Student: The target is a coenzyme Q-binding COQ10 START domain protein from Armatimonadota: MPRIEISLDVEAPADVVYDVARKVEDFPTFMEDLQSLTVLERSDDGNRTVTEWVGIIREFKMTVKWTQEDIWNPDARRDDFRMLQGDMDSMSGWWQFVETPTGSRFDSLLDYEYNVPLIGPMIKALIKKKMAANLEAQMRAIKSRAEEIAARA

The starting design is an 89-residue minibinder: SNDDSNSPEGQEENLKRVREALIAYLTAVRAGASQAEKLDAFFAVVAALNKADPKRAIRVVRKTLIDDLGVSPDAAEKFAKFFSMFTRN

The two are predicted to dock like this:
């Protein structure tokens, strides 16, 4: 099962980064490779969401669609997520926002399964590389937005 | 050119190119071609899919895999689902 792990240092408090990440309906306004995000379900406290994502890998003119459940834990500043339905066989992971002396650290893990018969190791590695680049781009967009907000404070 | 892709003749040509590229790709895979050759053939399929009508292209992919390449229906469906991501533009 392929695993992608990315961590970014953020010059903003963990609460600010967490709050930006949690406003998922704003993502299409500042994430270039996200065509749409639709909130399908949201619990009263907002700690469980179900969303539909349409993302683009521009180099391949490739559109990826999925529905995702997120479980947000504000005390731990953590988001655990999983795909409910979509183009992959399975996908799950988490985001964690950790205080540091200079701001925060945005940690992520993504596990996925995508068994496509008749594609070889090189194409599978390319898919992994593009998924990692897409996740990192999303994380950097959240980082930049959070740093912008923190600088105004 | 891309301006003619929506005409009936343009769509038939685009679908023919999807079929041809897919056959070439799977032939390269089965022959144990070099990684560079397999990658080139794979991106030829992607390029053909980008020009074709989405629904018709995926029908051609499924039919070509089963009828022309002897791929099992389960594997053909997984491949068609994978390639459908390249027809949504």
């Amino acid at each position: 099962m392929p695993r992608i792990e990315i961590s970014l240092d953020v010059e903003a408090p963990a609460d600010v980064v967490y709050d930006v990440a949690r406003k998922v309906e704003d993502f299409p306004t500042f994430m270039e490779d996200l065509q749409s995000l639709t909130v399908l379900e949201r619990s009263d406290d907002g700690n469980r969401t179900v969303t539909e994502w349409v993302g683009i890998i521009r180099e391949f003119k490739m559109t990826v669609k999925w529905t995702q459940e997120d479980i947000w834990n504000p005390d731990a500043r953590r988001d655990d997520f999983r795909m409910l339905q979509g183009d992959m066989d399975s996908m799950s992971g988490w985001w964690q926002f950790v205080e540091t002396p200079t701001g925060s650290r945005f940690d992520s893990l993504l596990d996925y399964e995508y068994n496509v018969p008749l594609i070889g190791p090189m194409i599978k590695a390319l898919i992994k590389k593009k998924m990692a680049a897409n996740l990192e781009a999303q994380m950097r967009a959240i980082k930049s937005r959070a740093e912008e907000i923190a600088a105004r404070a | 050119s891309n301006d003619d892709s929506n005409s009936p003749e343009g769509q038939e040509e685009n679908l023919k190119r999807v079929r041809e590229a897919l056959i070439a790709y799977l032939t390269a895979v089965r022959a144990g071609a070099s990684q560079a050759e397999k990658l080139d053939a794979f991106f030829a399929v992607v390029a053909a899919l980008n020009k074709a009508d989405p629904k018709r292209a995926i029908r051609v992919v499924r039919k070509t895999l089963i009828d022309d390449l002897g791929v099992s229906p389960d594997a053909a469906e997984k491949f068609a689902k994978f390639f459908s991501m390249f027809t949504r533009n």

Where do they meet?

Tutor: Binder helices 1, 2 and 4 cover a largely hydrophobic stretch of the target, including Y114, V116, P117 and L118 in a loop and helical I119, M122 and I123. The binder's C-terminal end lies by target F60, strand residues K61 to T63, and D87. All structures and outcomes here are model predictions, untested by experiment.

Student: What does F42->S in helix 2 do?

Tutor: It is predicted to weaken binding greatly. Binder F42 rests against target I123, and with serine the model finds no reliable pose. A small polar group probably cannot replace the ring's hydrophobic packing.

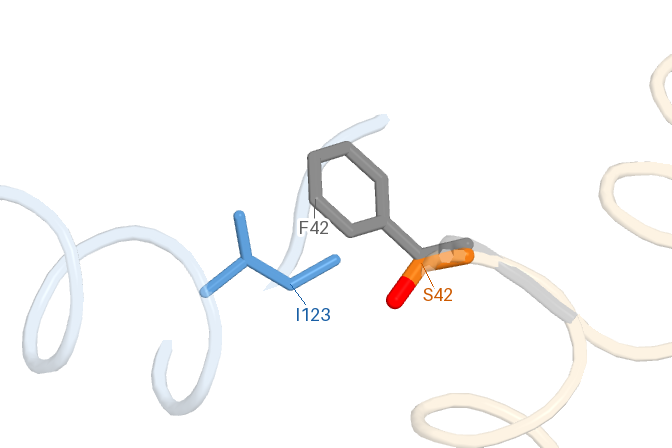
F42->S is overlaid on the earlier pose near target I123, with the old side chain gray, the new one orange and the target blue. Here and below, any dashes link polar atoms that lie close in one sampled model; the text goes by what most predictions agree on, which may be fewer bonds.

Student: And R88->T, in the C-terminal tail?

Tutor: Predicted affinity is lower. Binder R88 forms a salt bridge with target D87 and a hydrogen bond to the target's T63 backbone. Threonine is uncharged and much shorter, though the variant's placement is too uncertain to say what it touches.

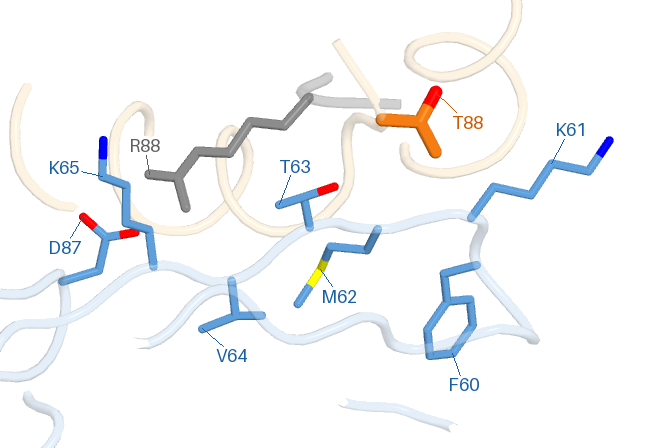
R88->T is shown with target T63, K65 and D87.

Student: What about N50->H in helix 2?

Tutor: That mutation is expected to help. Asparagine only grazes target K61, whereas histidine packs against it, perhaps because a ring offers the lysine's long chain more surface. This variant becomes the parent, the design we build on.

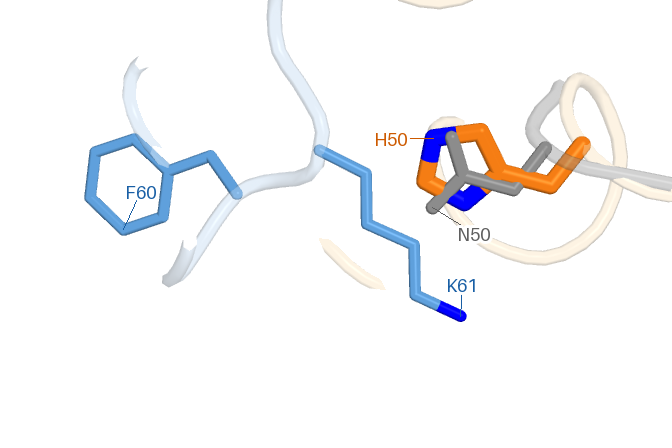
N50->H appears beside target F60 and K61.

Student: Suppose we combine M85->Q in helix 4 with R88->I.

Tutor: The pair is less likely to bind, by the model. Glutamine keeps methionine's backbone hydrogen bond with target T63 and adds hydrogen bonds to target D87 and Y114, but stops packing against Y114. Isoleucine touches target K61 and gives up arginine's salt bridge and hydrogen bond. Either mutation could be responsible.

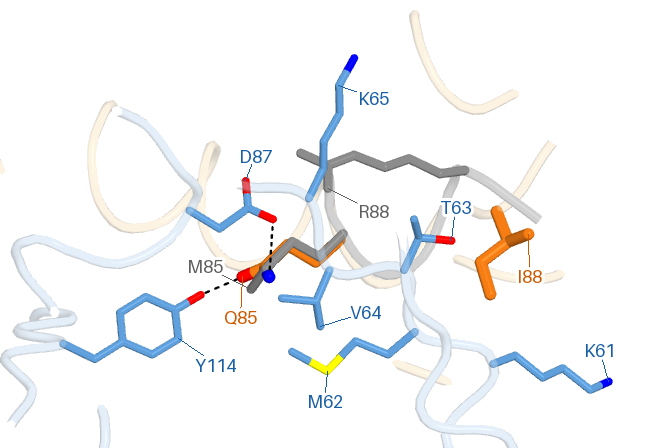
M85->Q and R88->I are drawn with target K61, T63, D87 and Y114.

Student: How do L26->I in helix 1 and F79->I in helix 4 fare?

Tutor: Together they are predicted to strengthen binding, and both enter the parent. Binder position 26 stays against target L118. At 79, the ring spans target V116 through I119, while isoleucine touches just P117 and L118. Binder Y25 now reaches target I119, so the smaller side chain may let its neighbours settle differently.

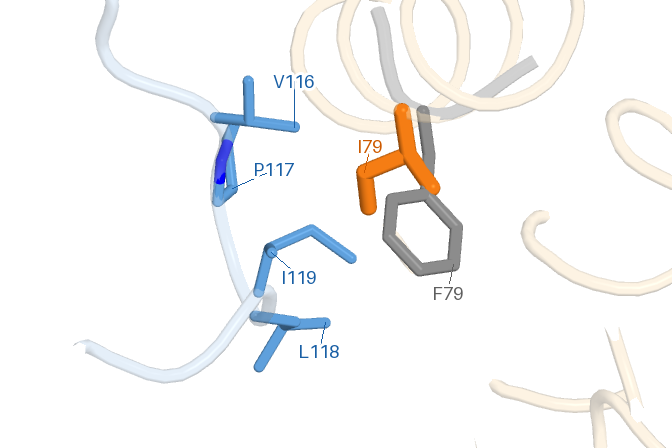
F79->I is shown against target V116, P117, L118 and I119.

Student: What happens with I26->H plus K78->E in helix 4?

Tutor: Predicted affinity is about the same, so the parent stays. Binder position 26 still meets target L118, and 78 still meets target P117. The latter contact may depend on the carbon chain that lysine and glutamate share.

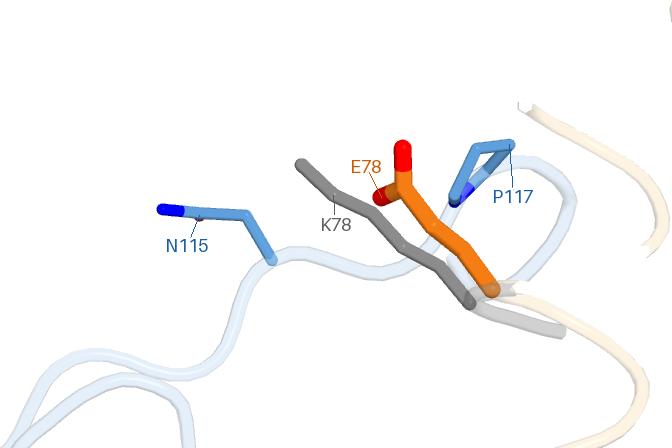
K78->E appears near target N115 and P117.

Student: And F83->R in helix 4?

Tutor: It is expected to hurt badly. Binder F83 only brushes target I119, yet arginine leaves the model without a convincing complex. That light contact hardly explains the loss. The ring may support the binder's own core, where a charge would be costly.

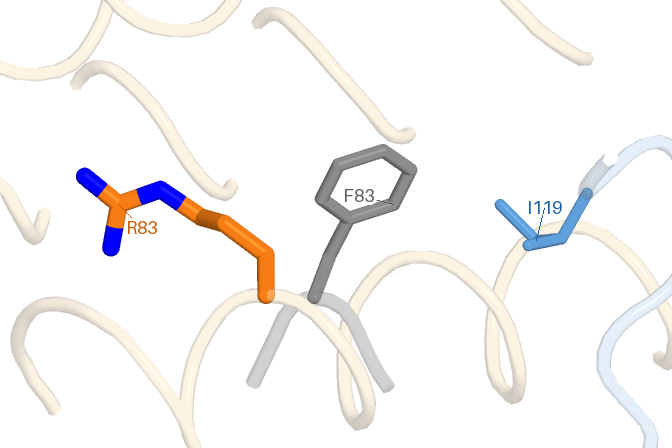
F83->R is drawn with target I119.

Student: What if we use F83->M, together with R88->H?

Tutor: This is predicted to weaken binding. Neither new residue holds a consistent contact with the target, so arginine's links to target T63 and D87 are gone. That loss is a plausible cause, but the round cannot separate the mutations.

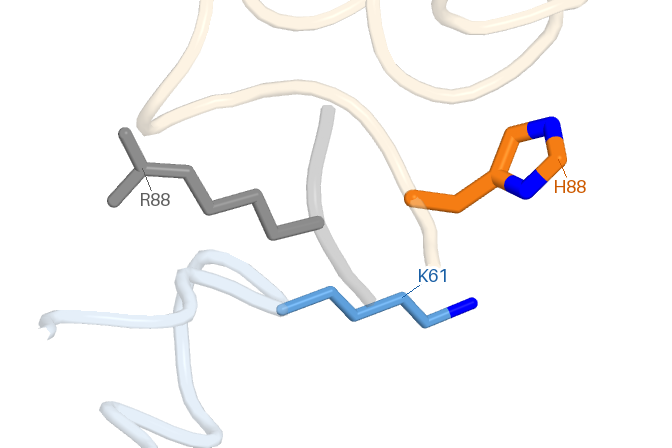
R88->H is shown near target K61, with the old binder overlaid on the new pose.

Student: How about I26->V with F82->L in helix 4?

Tutor: Predicted affinity is essentially unchanged, and neither is kept. Valine still touches target L118. Leucine retains the ring's contacts with target Y114, V116 and I119 but misses I127. Somewhat smaller hydrophobic residues seem adequate here.

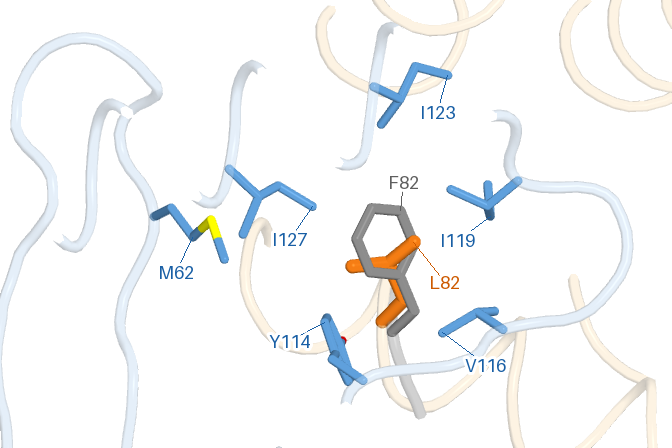
F82->L appears among target Y114, V116, I119 and I127.

Student: What does V71->F do, in the loop before helix 4?

Tutor: By the model, it makes binding less likely. Valine scarcely reaches target L118, and phenylalanine packs against it. However, binder Y25 loses target I119 and binder A75 loses target P117, suggesting that the bulk displaces neighbouring contacts.

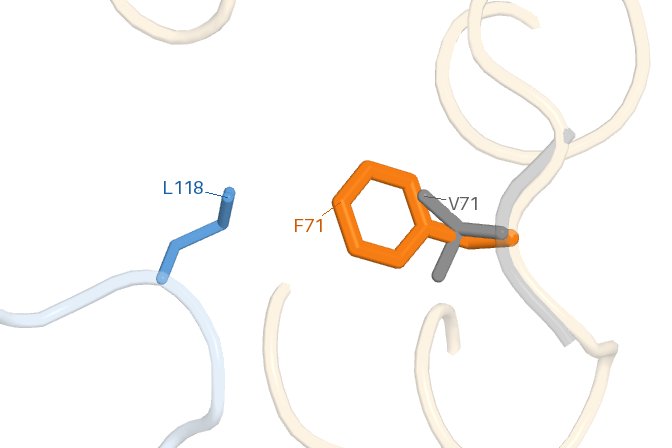
V71->F is shown beside target L118.

Student: And Q35->K in helix 2 with M85->L?

Tutor: They are expected neither to help nor to hurt, so the parent stands. Lysine keeps the contact with target M122, and leucine, like methionine, lies against target M62, D87 and Y114. Hydrogen bonds to the target backbone at T63, G86 and L118 disappear, so the preserved packing may matter more.

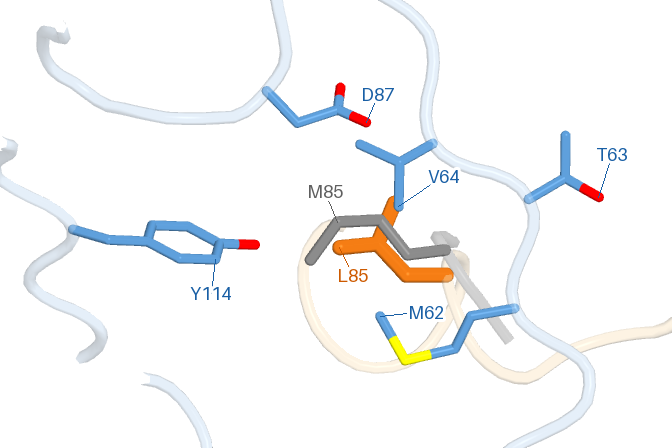
M85->L is drawn with target M62, T63, D87 and Y114.

Student: What comes of F82->W?

Tutor: Predicted affinity drops. Tryptophan keeps phenylalanine's partners, target Y114, V116, I119 and I127, and adds M62. The contacts do not explain the result, though the larger ring may fit with some strain.

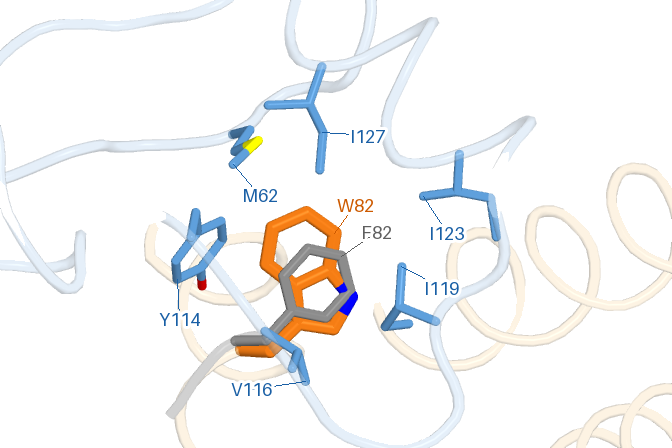
F82->W appears with target M62, Y114, V116, I119 and I127.

Student: And K81->R in helix 4?

Tutor: The model finds it about as likely to bind, and it is not carried forward. Lysine hydrogen-bonds to the backbone of target G86 and touches D87, while arginine merely skims target Y114. Those lysine contacts appear dispensable.

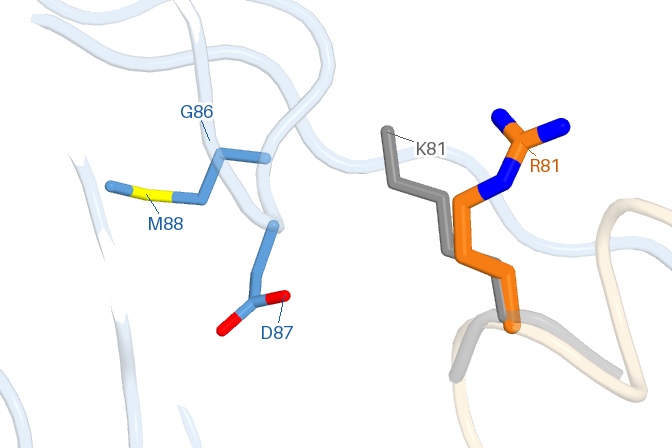
K81->R is shown near target G86, D87 and M88.

Student: What about V29->H in helix 1?

Tutor: Predicted affinity holds level, leaving the parent as it is. Histidine lies more fully against target L118 than valine does, but a polar ring may gain little from covering a leucine.

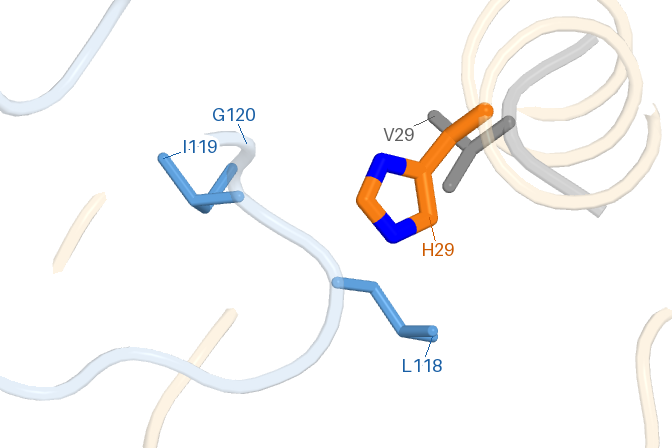
V29->H is drawn beside target L118, I119 and G120.

Student: What if I79->F restores the starting residue?

Tutor: That is expected to hurt. The ring keeps target P117 and L118 and adds I119, while binder Y25 loses its own contact with I119. This round isolates position 79 and favors isoleucine in this parent, possibly because it crowds the target loop less.

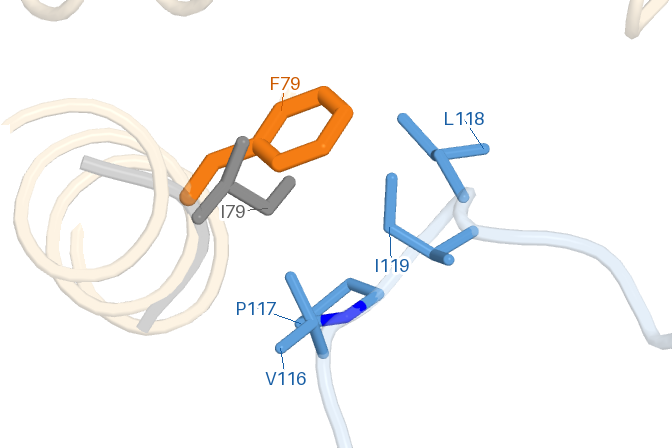
I79->F appears against target V116, P117, L118 and I119.

Student: How does Y25->I in helix 1 fare?

Tutor: Predicted affinity is higher, making this the parent. Tyrosine hydrogen-bonds to the backbone of target L118 and touches I119, whereas isoleucine meets target M122. Binder K38 and F42 also gain contact with M122, and binder Q35 trades packing against it for a hydrogen bond to its backbone. The compact side chain may let helix 2 close around that methionine.

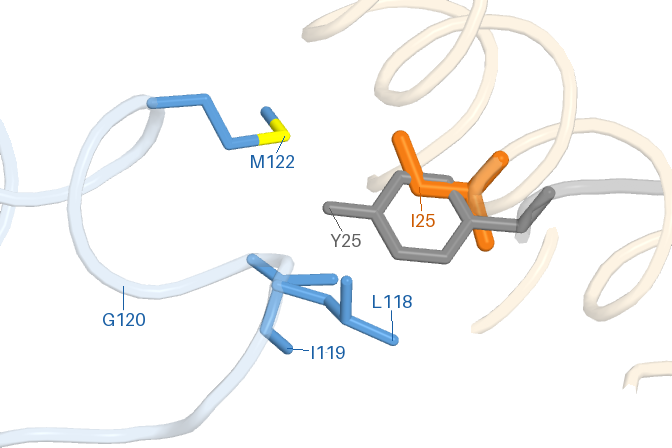
Y25->I is shown with target L118, I119 and M122.

Student: And F86->R in helix 4?

Tutor: It is predicted to weaken binding, so phenylalanine stays. The ring sits against target F60 and M62, while arginine makes only glancing contact with target K61 to T63. Binder T87 gains hydrogen bonding to the target's K61 backbone, apparently too little to offset the lost hydrophobic packing.

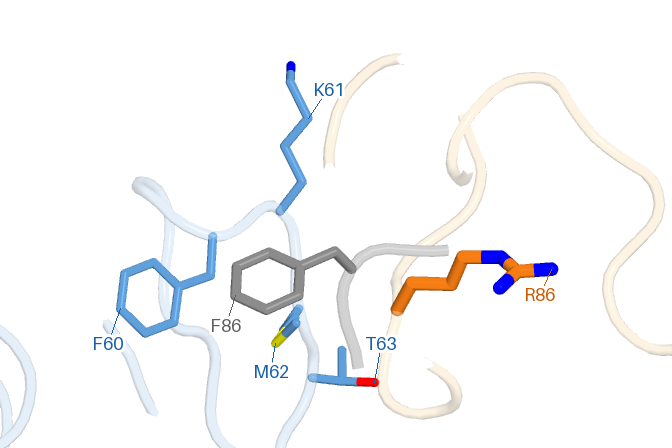
F86->R is drawn with target F60, K61, M62 and T63.

Student: Which design comes out best overall?

Tutor: The one carrying Y25->I, L26->I, N50->H and F79->I. By the model, it is far more likely to bind than the start, and its interface is predicted with confidence.

Its sequence is: SNDDSNSPEGQEENLKRVREALIAIITAVRAGASQAEKLDAFFAVVAALHKADPKRAIRVVRKTLIDDLGVSPDAAEKIAKFFSMFTRN

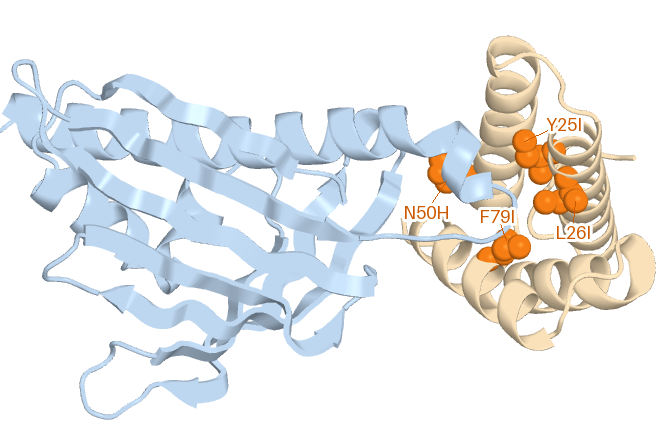
The final complex shows the target in pale blue and the binder in pale orange, with side chains that differ from the start as orange spheres.

Student: So what does this target want from a binder?

Tutor: The predictions favor hydrophobic side chains of well-matched size along target P117 to I123. That means compact isoleucines at binder 25 and 79, facing target M122 and P117, and phenylalanine at 42 against target M122 and I123. Binder 26 appears more tolerant, as do 29, 78 and 81.

Around the target's strand, they favor binder H50 against target K61, binder F86 over target F60 and M62, and binder R88 beside target T63. Every variant replacing that arginine has lower predicted affinity, although its salt bridge is absent from the final model. Near target Y114, binder F82 and M85 suit the surface, and leucine is tolerated at each in the pairs tried. Binder F83 is worth keeping beside target I119.

The predictions argue against serine at binder 42, arginine at 83 or 86, and larger aromatic side chains at 71, 79 or 82, where extra contacts come with weaker predicted binding.